The target is the bacterial UPF0235 protein SAMN05660330_00324.

Target sequence: MPYLQSCKNGGVILELHVQPKASRTQISGLYGERLKVAVGSPPVDGKANKEIVSFFAKLLGVSKKNVEVVSGHKSRQKVVAVAGVAETAVRAQVKESMSCAG

Starting nanobody, numbered sequentially along the chain: QVQLVESGGGLVQAGGSLRLSCAASGFTISGLHPHWYRQAPGKEREWVAAIIVILGGPHYADSVKGRFTISRDNAKNTVYLQMNSLKPEDTAVYYCNVAEGGGGGYGPEYWGQGTQVTVSS

Folding the sequences together gives this model.
């Protein structure tokens, strides 16, 4: 998974391609080497980022304080950090989310 | 007034080093997540390095790992990027970025105007 990097102290970095104006927030596949994520909110300062933070916190079972958009705050190409998760658990949840779309 | 001002860019030969500074005014960088980005002509802006507190500190793009070091001096309210073993591919405008409001990117995002780094072969 080129879009996922594990960190030596636990946690992961996810590289995203974000599509705004979707009907709901969801993992919707791949875009090149990035994980494609649809968001429902219109593009405004912070709103899409808040949706992404809430979505991954719920998906991965961590509090929102453990999820952060660390790159690309106003870009479709975003980098997200998630603390308090094992890489293997993240891989499983992402694969499950994509198989449910299919 | 909130400002980020980058400095330390310039022309350097391949293999050389530069140290970039990013001075913040109007807010305190302590406890926030400073980032460095770069943009080469005709390319999209790309992430280079960040201090990510929830993941235990500095993180780097693969293209700069082992060559670049991000750091900060909270007393001077300043972020640094030490760039060693520079390559022509590192030629870009380098931008400092900080988002207020802590993790999750909820608040306004502030950018500096950038500092040019040019690496000649």
């Amino acid at each position: 998974m080129p879009y996922l990097q594990s960190c030596k102290n636990g946690g992961v970095i996810l590289e995203l391609h974000v599509q705004p104006k979707a009907s709901r927030t969801q993992i919707s596949g791949l875009y090149g080497e990035r994980l494609k994520v649809a968001v429902g909110s219109p593009p405004v300062d912070g709103k899409a980022n808040k949706e992404i933070v809430s979505f991954f916190a719920k998906l991965l079972g961590v509090s929102k304080k453990n999820v952060e958009v660390v790159s690309g705050h106003k870009s479709r190409q975003k980098v997200v950090a998630v603390a308090g998760v094992a890489e293997t658990a993240v891989r499983a949840q992402v694969k499950e989310s994509m198989s449910c779309a299919g | 007034q909130v400002q980020l001002v980058e400095s330390g860019g310039g022309l350097v030969q391949a293999g050389g080093s530069l140290r970039l500074s990013c001075a913040a005014s109007g807010f305190t960088i302590s406890g926030l997540h400073p980032h460095w980005y770069r943009q080469a002509p005709g390319k999209e802006r790309e992430w280079v390095a960040a201090i990510i507190v929830i993941l235990g500190g500095p993180h780097y793009a693969d293209s700069v790992k082992g060559r670049f070091t991000i750091s900060r001096d909270n007393a001077k309210n300043t972020v640094y990027l030490q760039m060693n073993s520079l390559k022509p591919e590192d030629t870009a405008v380098y931008y400092c970025n900080v988002a207020e409001g802590g993790g999750g990117g909820y608040g306004p995002e502030y950018w500096g105007q950038g500092t040019q780094v040019t690496v000649s072969s």

All structures and outcomes described here were computed from models of the binding interface, and none was measured.

## Round 1: Gly103Glu and Gly105Ile

Both binder glycines lay in CDR3, with Gly103 brushing target Val67 and Glu68, and Gly105 grazing target Gly46, Asn49 and His73. The pair underperformed the starting design in silico, so that design remained the template. No reliable pose emerged. A new acid near target Glu68 or a branched side chain in a flexible loop could have been responsible.

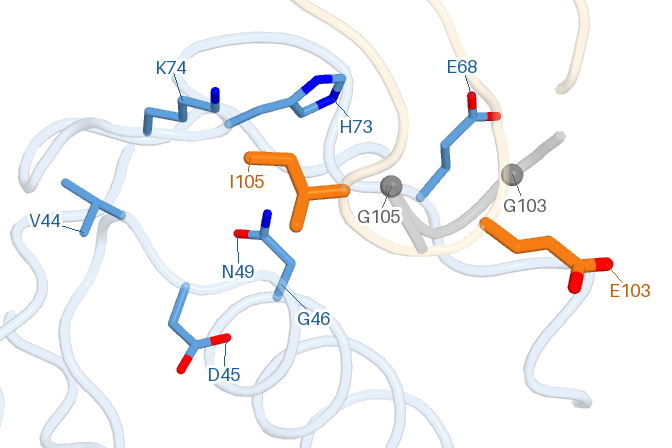
Gly103Glu and Gly105Ile near target Asn49, Glu68 and His73, with old side chains gray, new ones orange and target residues blue. Only one of the repeated predictions is pictured each time, with dashes for its possible hydrogen bonds; only those that persist from model to model count as bonds in the text.

## Round 2: Ile54Phe and Gly103Tyr

In CDR2, Ile54 rested against target Asn66, Ala81 and Ala83, while Gly103 made only its glancing contacts. The calculation rated the variant level with the template, and it was set aside. Phe54 kept the alanines and traded Asn66 for Glu68, and Tyr103 reached target Val53. Both rings apparently fitted without a net benefit.

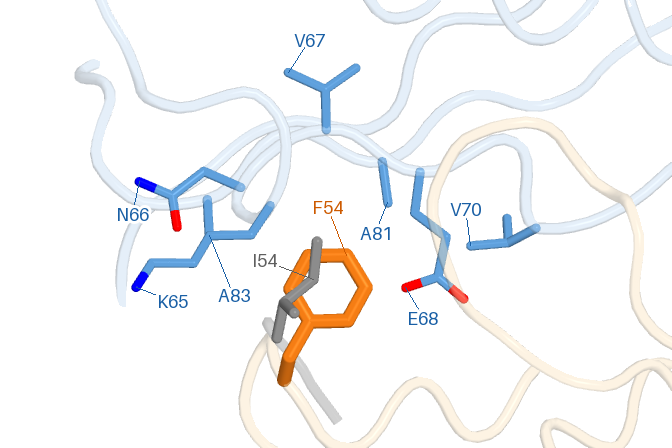
Ile54Phe beside target Asn66, Glu68, Ala81 and Ala83.

## Round 3: His35Trp and Pro108Lys

His35 in CDR1 lay against target Val70 and hydrogen-bonded to its backbone, whereas Pro108 in CDR3 had no lasting contact. Predicted binding was essentially unchanged, and the template stood. Trp35 kept the hydrogen bond and spread onto target Ser71 and Val79, while Lys108 found no partner. Lost packing elsewhere, including binder Tyr106 on target Lys50, may have offset the larger ring.

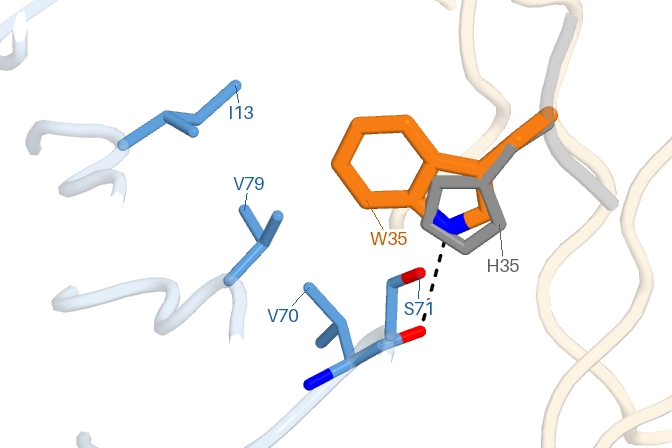
His35Trp near target Val70, Ser71 and Val79, with the old binder laid onto the new pose.

## Round 4: Leu55Pro and Tyr106Ile

Leu55 in CDR2 covered a nonpolar patch of target Cys7, Ile13, Ala81 and Ala83, and Tyr106 in CDR3 leaned on target Lys50. The calculation disfavored this pair, which was dropped. The model gave no trustworthy pose. Proline may have distorted CDR2 and uncovered the patch, although its effect could not be separated from losing the tyrosine.

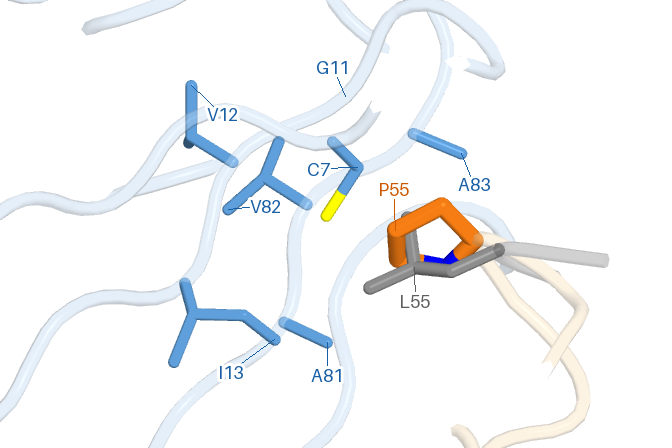
Leu55Pro beside target Cys7, Ile13, Ala81 and Ala83.

## Round 5: His35Trp and Gly103Asn

The substitution of His35, the partner of target Val70, was now paired with one at Gly103, near target Val67 and Glu68. This variant outperformed the template in silico and replaced it. Trp35 again held the Val70 backbone and extended onto Ser71 and Val79, while Asn103 only skimmed target Val53, Lys64, Lys65 and Val67. Tryptophan plausibly helped by retaining a ring NH donor while covering more surface. It had brought no net gain alongside Lys108, however, so the credit belonged to the pair.

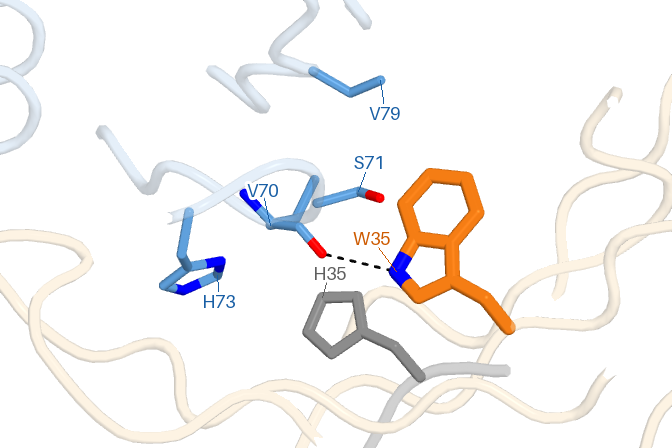
His35Trp beside target Val70, Ser71 and Val79.

## Round 6: Ile54Leu

In the new template, Ile54 touched target Glu68, Ala81 and Ala83. Its isomer made no appreciable difference to the prediction and was not kept. Leu54 added target Asn66, but binder Glu109 lost a hydrogen bond to the backbone of target His73. Position 54 seemed tolerant of different hydrophobic shapes.

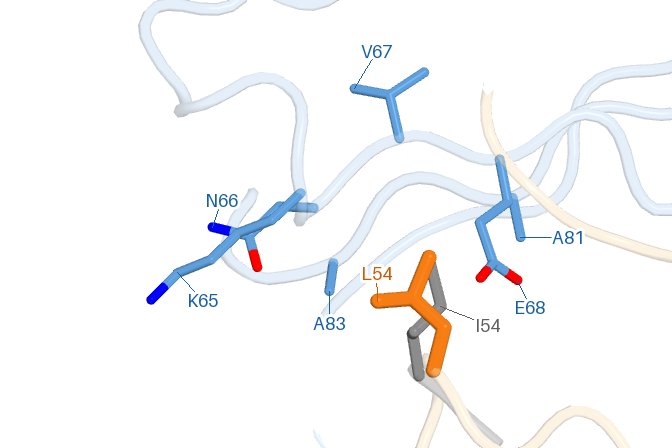
Ile54Leu near target Asn66, Glu68, Ala81 and Ala83.

## Round 7: Ile52Pro

Ile52 in CDR2 sat against target Ile13 and Val70. The proline variant was expected to be a much weaker binder and was discarded. It had no dependable pose. Proline probably removed useful hydrophobic contact and, lacking a backbone NH, may also have disturbed the strand leading into the loop.

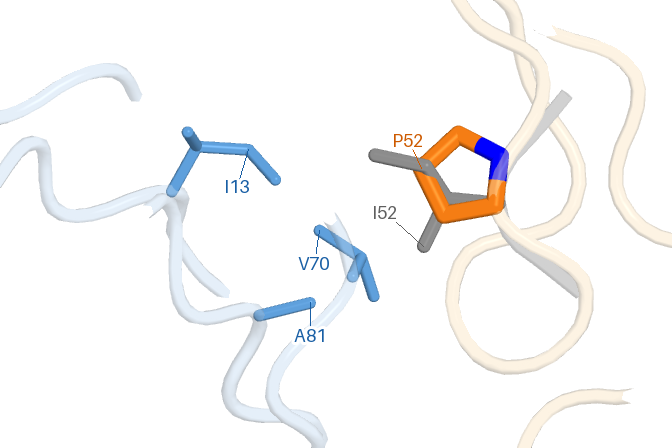
Ile52Pro near target Ile13, Val70 and Ala81.

## Round 8: Ile54Leu and Gly102Leu

Ile54 still contacted target Glu68, Ala81 and Ala83, and Gly102 in CDR3 lightly touched target Val67 and Glu68. The calculation favored the double substitution, which became the template. Leu102 packed against target His73 and formed a backbone-to-backbone hydrogen bond with target Val69. Binder Tyr60 and Tyr106 also gained hydrogen bonds, to target Gln5 and Gly46 respectively. Since Leu54 alone had been neutral, Leu102 was the likely source of the gain, perhaps by seating the loop against the target strand.

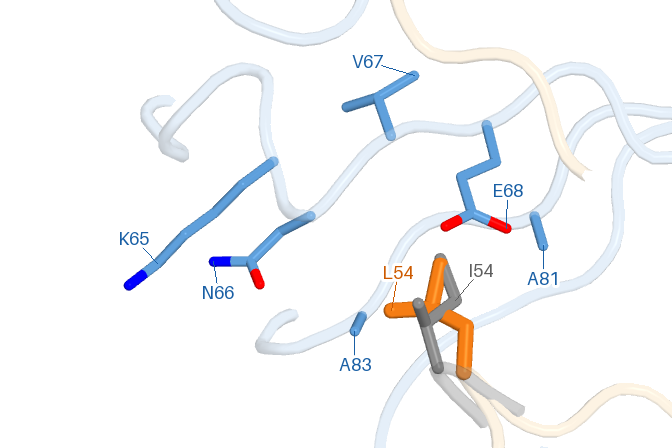
Ile54Leu beside target Asn66, Glu68, Ala81 and Ala83.

## Round 9: Gly107Val

Gly107 in CDR3 made only faint contact with target His73. Valine underperformed in silico and was rejected. It packed on His73, but binder Ala99 and Leu102 both lost that residue, and Leu102 gave up its bond to target Val69. The added bulk appeared to displace a better arrangement of the loop.

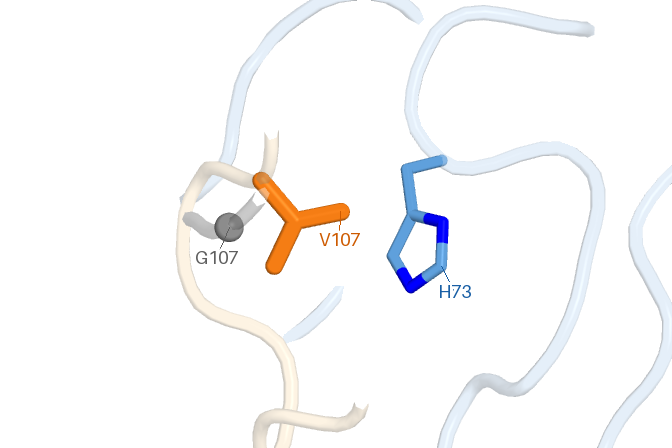
Gly107Val beside target His73.

## Round 10: Tyr106Arg and Glu109Asp

Tyr106 packed against and hydrogen-bonded to target Asp45 and Gly46. Glu109, also in CDR3, lay on target His73 and bonded to the backbone of Gly72 and His73. The result was a computed tie, leaving the template in place. Arg106 made a salt bridge with Asp45, while the shorter Asp109 held His73 but lost Gly72. These changes may have canceled, and an exposed salt bridge often yields little because both charges must shed water.

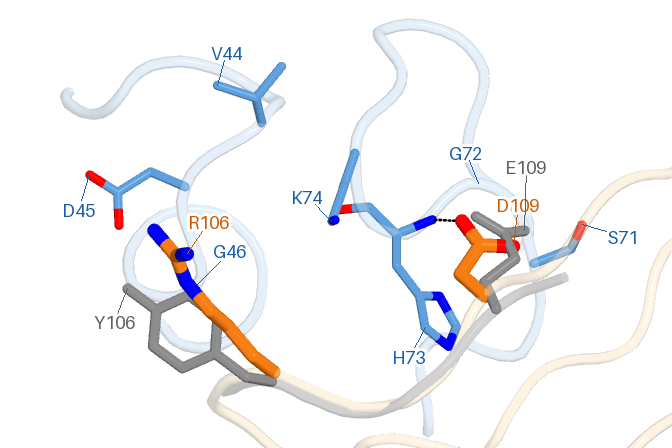
Tyr106Arg and Glu109Asp near target Asp45, Gly46, Gly72 and His73.

## Round 11: Leu102His

Leu102 contacted target His73 through packing and target Val69 through its backbone. Histidine was disfavored by the calculation, so leucine stayed. His102 preserved both contacts and even added a hydrogen bond to His73, but others lapsed, including binder Trp47 with target Glu15 and binder Tyr106's hydrogen bond to target Asp45. The position seemed better served by a nonpolar side chain than by an extra polar bond.

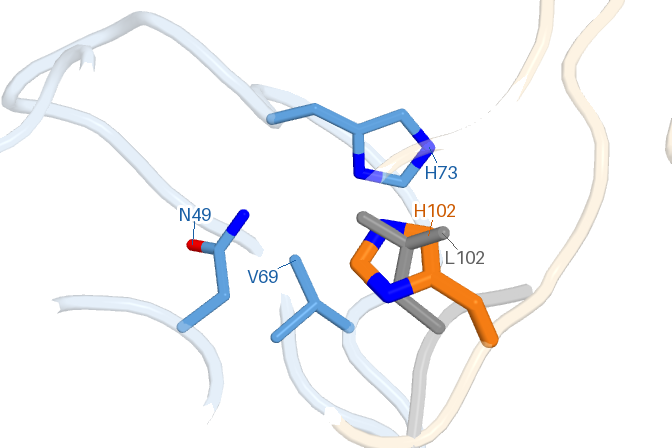
Leu102His near target Asn49, Val69 and His73.

## Round 12: Pro34Leu

Pro34 in CDR1 had no persistent contact with the target. The leucine variant was expected to be a much stronger binder and took over as the template. Leu34 made no steady contact either, but binder Asn97 gained a hydrogen bond to target Ser71, and binder Glu109 packed against target Gly72. The effect was presumably indirect. Replacing proline restores a backbone NH and may have settled the strand carrying the binder's contact residues His33 and Trp35.

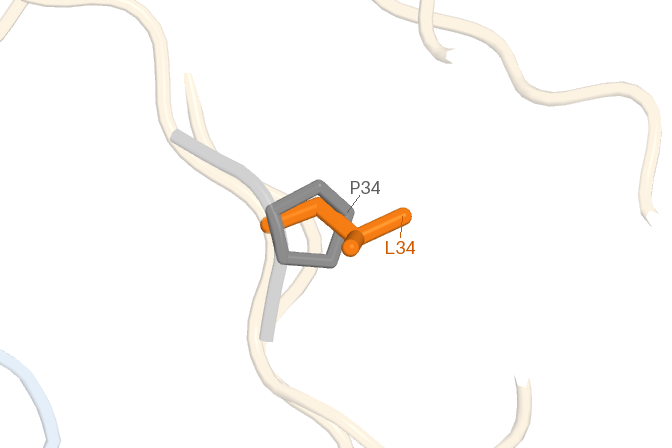
Pro34Leu, with no target residue close enough to be drawn.

## Round 13: Gly101Pro and Gly107Leu

In CDR3, Gly101 grazed target Glu68 and Val69, and Gly107 grazed target His73. The pair underperformed by a wide margin in silico and was abandoned. Pro101 only brushed Glu68, and Leu107 packed on His73 while binder Ala99 lost it. Binder Leu54 and Leu55 also lost target Glu68 and Cys7, respectively. Restricting the loop at both glycines may have shifted the whole binder.

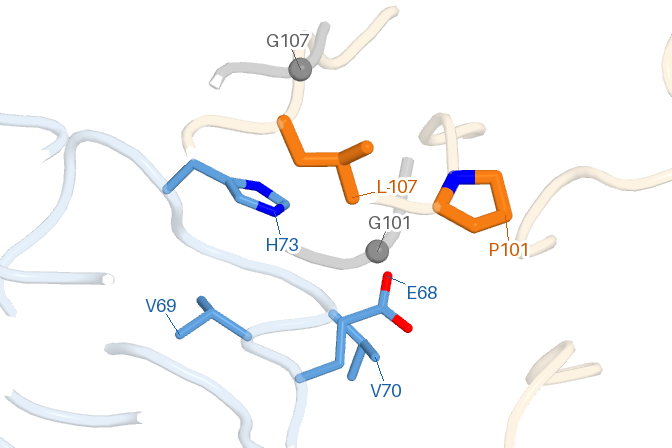
Gly101Pro and Gly107Leu near target Glu68, Val69 and His73.

## Round 14: Gly101Pro and Gly105Arg

Gly101 lay close to target Glu68 and Val69, whereas Gly105 no longer had a regular partner. Weaker binding was predicted, and neither substitution was kept. Arg105 engaged nothing steadily. The same CDR2 contacts disappeared as in round 13, which suggested that the shared proline altered the pose, though it was never tested alone.

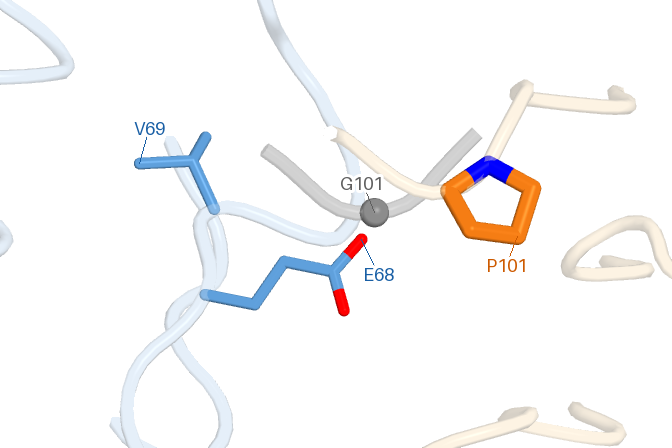
Gly101Pro near target Glu68 and Val69.

## Round 15: Leu102Gly and Gly105Arg

Leu102 by now packed against target Asn49 as well as His73 and still bonded to Val69, while Gly105 was free. The calculation preferred the template, which was retained. Gly102 lost all those contacts and merely skimmed target Glu68, and Arg105 again had no partner. This was consistent with leucine anchoring the loop, although arginine may have shared in the cost.

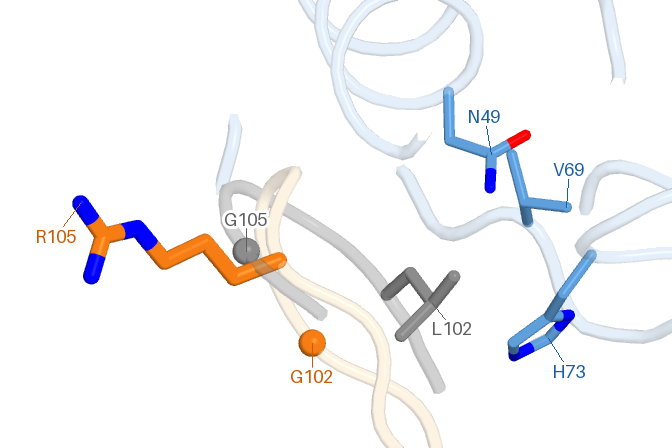
Leu102Gly and Gly105Arg, with target Asn49, Val69 and His73.

## Round 16: Gly105Arg and Gly107Leu

Of these two glycines, only Gly107 approached the target, at His73. The variant was strongly disfavored by the calculation and went no further. Neither new side chain made a lasting contact, and the backbone of Leu102 switched from target Val69 to Glu68. The loop seemed to have slipped out of position.

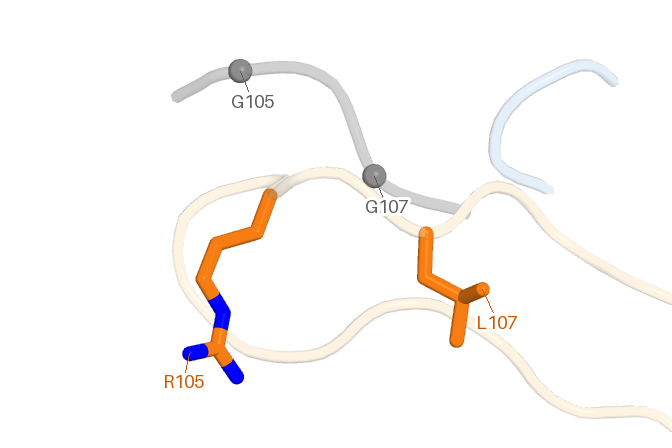
Gly105Arg and Gly107Leu, with the old binder laid onto the new pose and no target residue near enough to draw.

## Round 17: Gly107Leu

Gly107, at the edge of target His73, was now changed alone. Predicted binding fell sharply, and glycine was retained. Leu107 scarcely touched His73, and binder Ala99 lost its packing there. This substitution could therefore account for much of the decline in rounds 13 and 16. Together with the valine result, it suggested that the loop needed glycine's small size or backbone freedom.

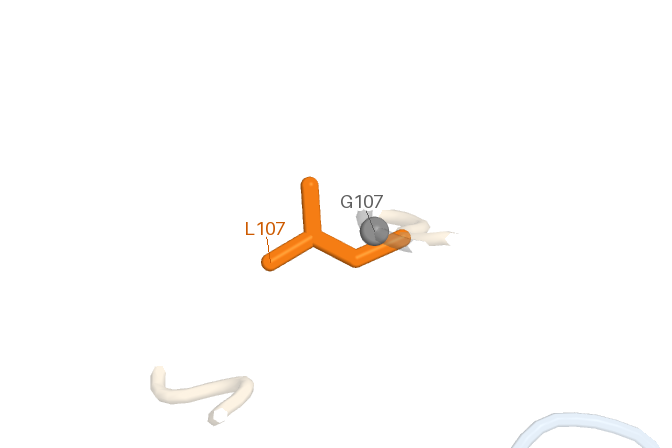
Gly107Leu, with no target residue within drawing range.

## Round 18: Pro108Asn

Pro108 had only a passing contact with target His73. Asparagine performed about equally in silico, and the template was unchanged. Asn108 stayed just as peripheral. Binder Ala99 again lost His73, this time without penalty, so that contact alone probably did not explain the sensitivity of position 107.

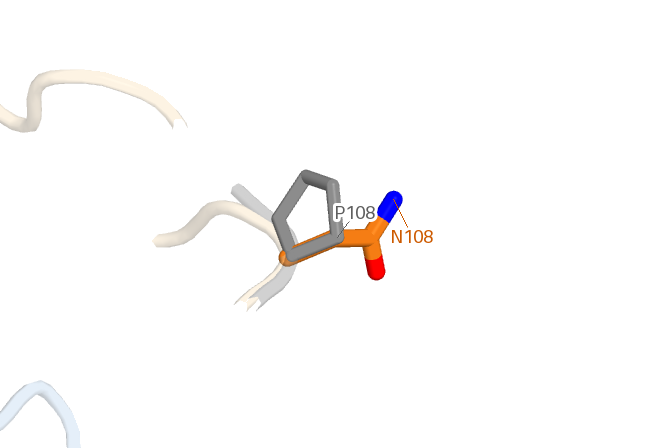
Pro108Asn, with no target residue close enough to appear.

## The final design

The best design came from round 12 and carried Pro34Leu, His35Trp, Ile54Leu, Gly102Leu and Gly103Asn. It was expected to be a much stronger binder than the start, with moderate confidence in the modelled interface.

Final sequence: QVQLVESGGGLVQAGGSLRLSCAASGFTISGLHLWWYRQAPGKEREWVAAIIVLLGGPHYADSVKGRFTISRDNAKNTVYLQMNSLKPEDTAVYYCNVAEGLNGGYGPEYWGQGTQVTVSS

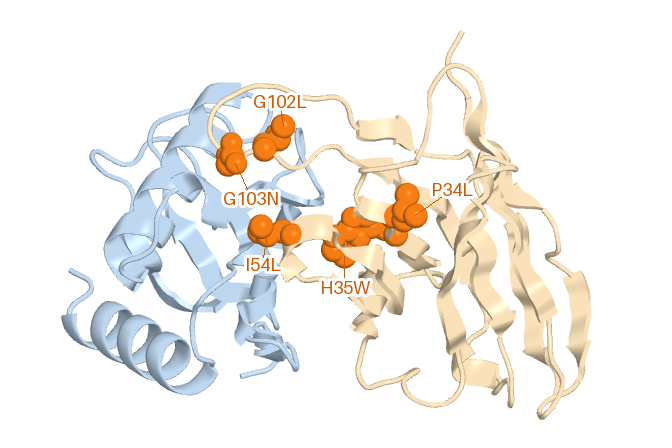
The final complex, with the target pale blue, the binder pale orange and side chains that differ from the start as orange spheres.

## What the target wants

The predictions favored a binder that gripped the target from Glu68 to His73. Binder His33 hydrogen-bonded to Glu68, Trp35 combined a bond to the Val70 backbone with broad packing, and Tyr37 and Asn97 supplied polar partners for Ser71. In CDR3, nonpolar Leu102 was preferred for lying against His73 while its backbone paired with Val69, and an acid at 109 held the His73 backbone. Target Asp45 accepted tyrosine or, alongside Asp109, arginine at binder position 106.

The target's nonpolar surface at Cys7, Ile13, Val70, Ala81 and Ala83 was matched by hydrophobic side chains at binder positions 52, 54 and 55, with latitude at 54. Behind the interface, leucine was strongly favored over proline at 34.

The calculations argued against proline at binder position 52, histidine at 102, and valine or leucine in place of Gly107. Proline at 55 or 101 and larger residues at 105 were also disfavored, though only in combinations. An added contact was a poor guide whenever it came at the expense of those already holding CDR3 in place.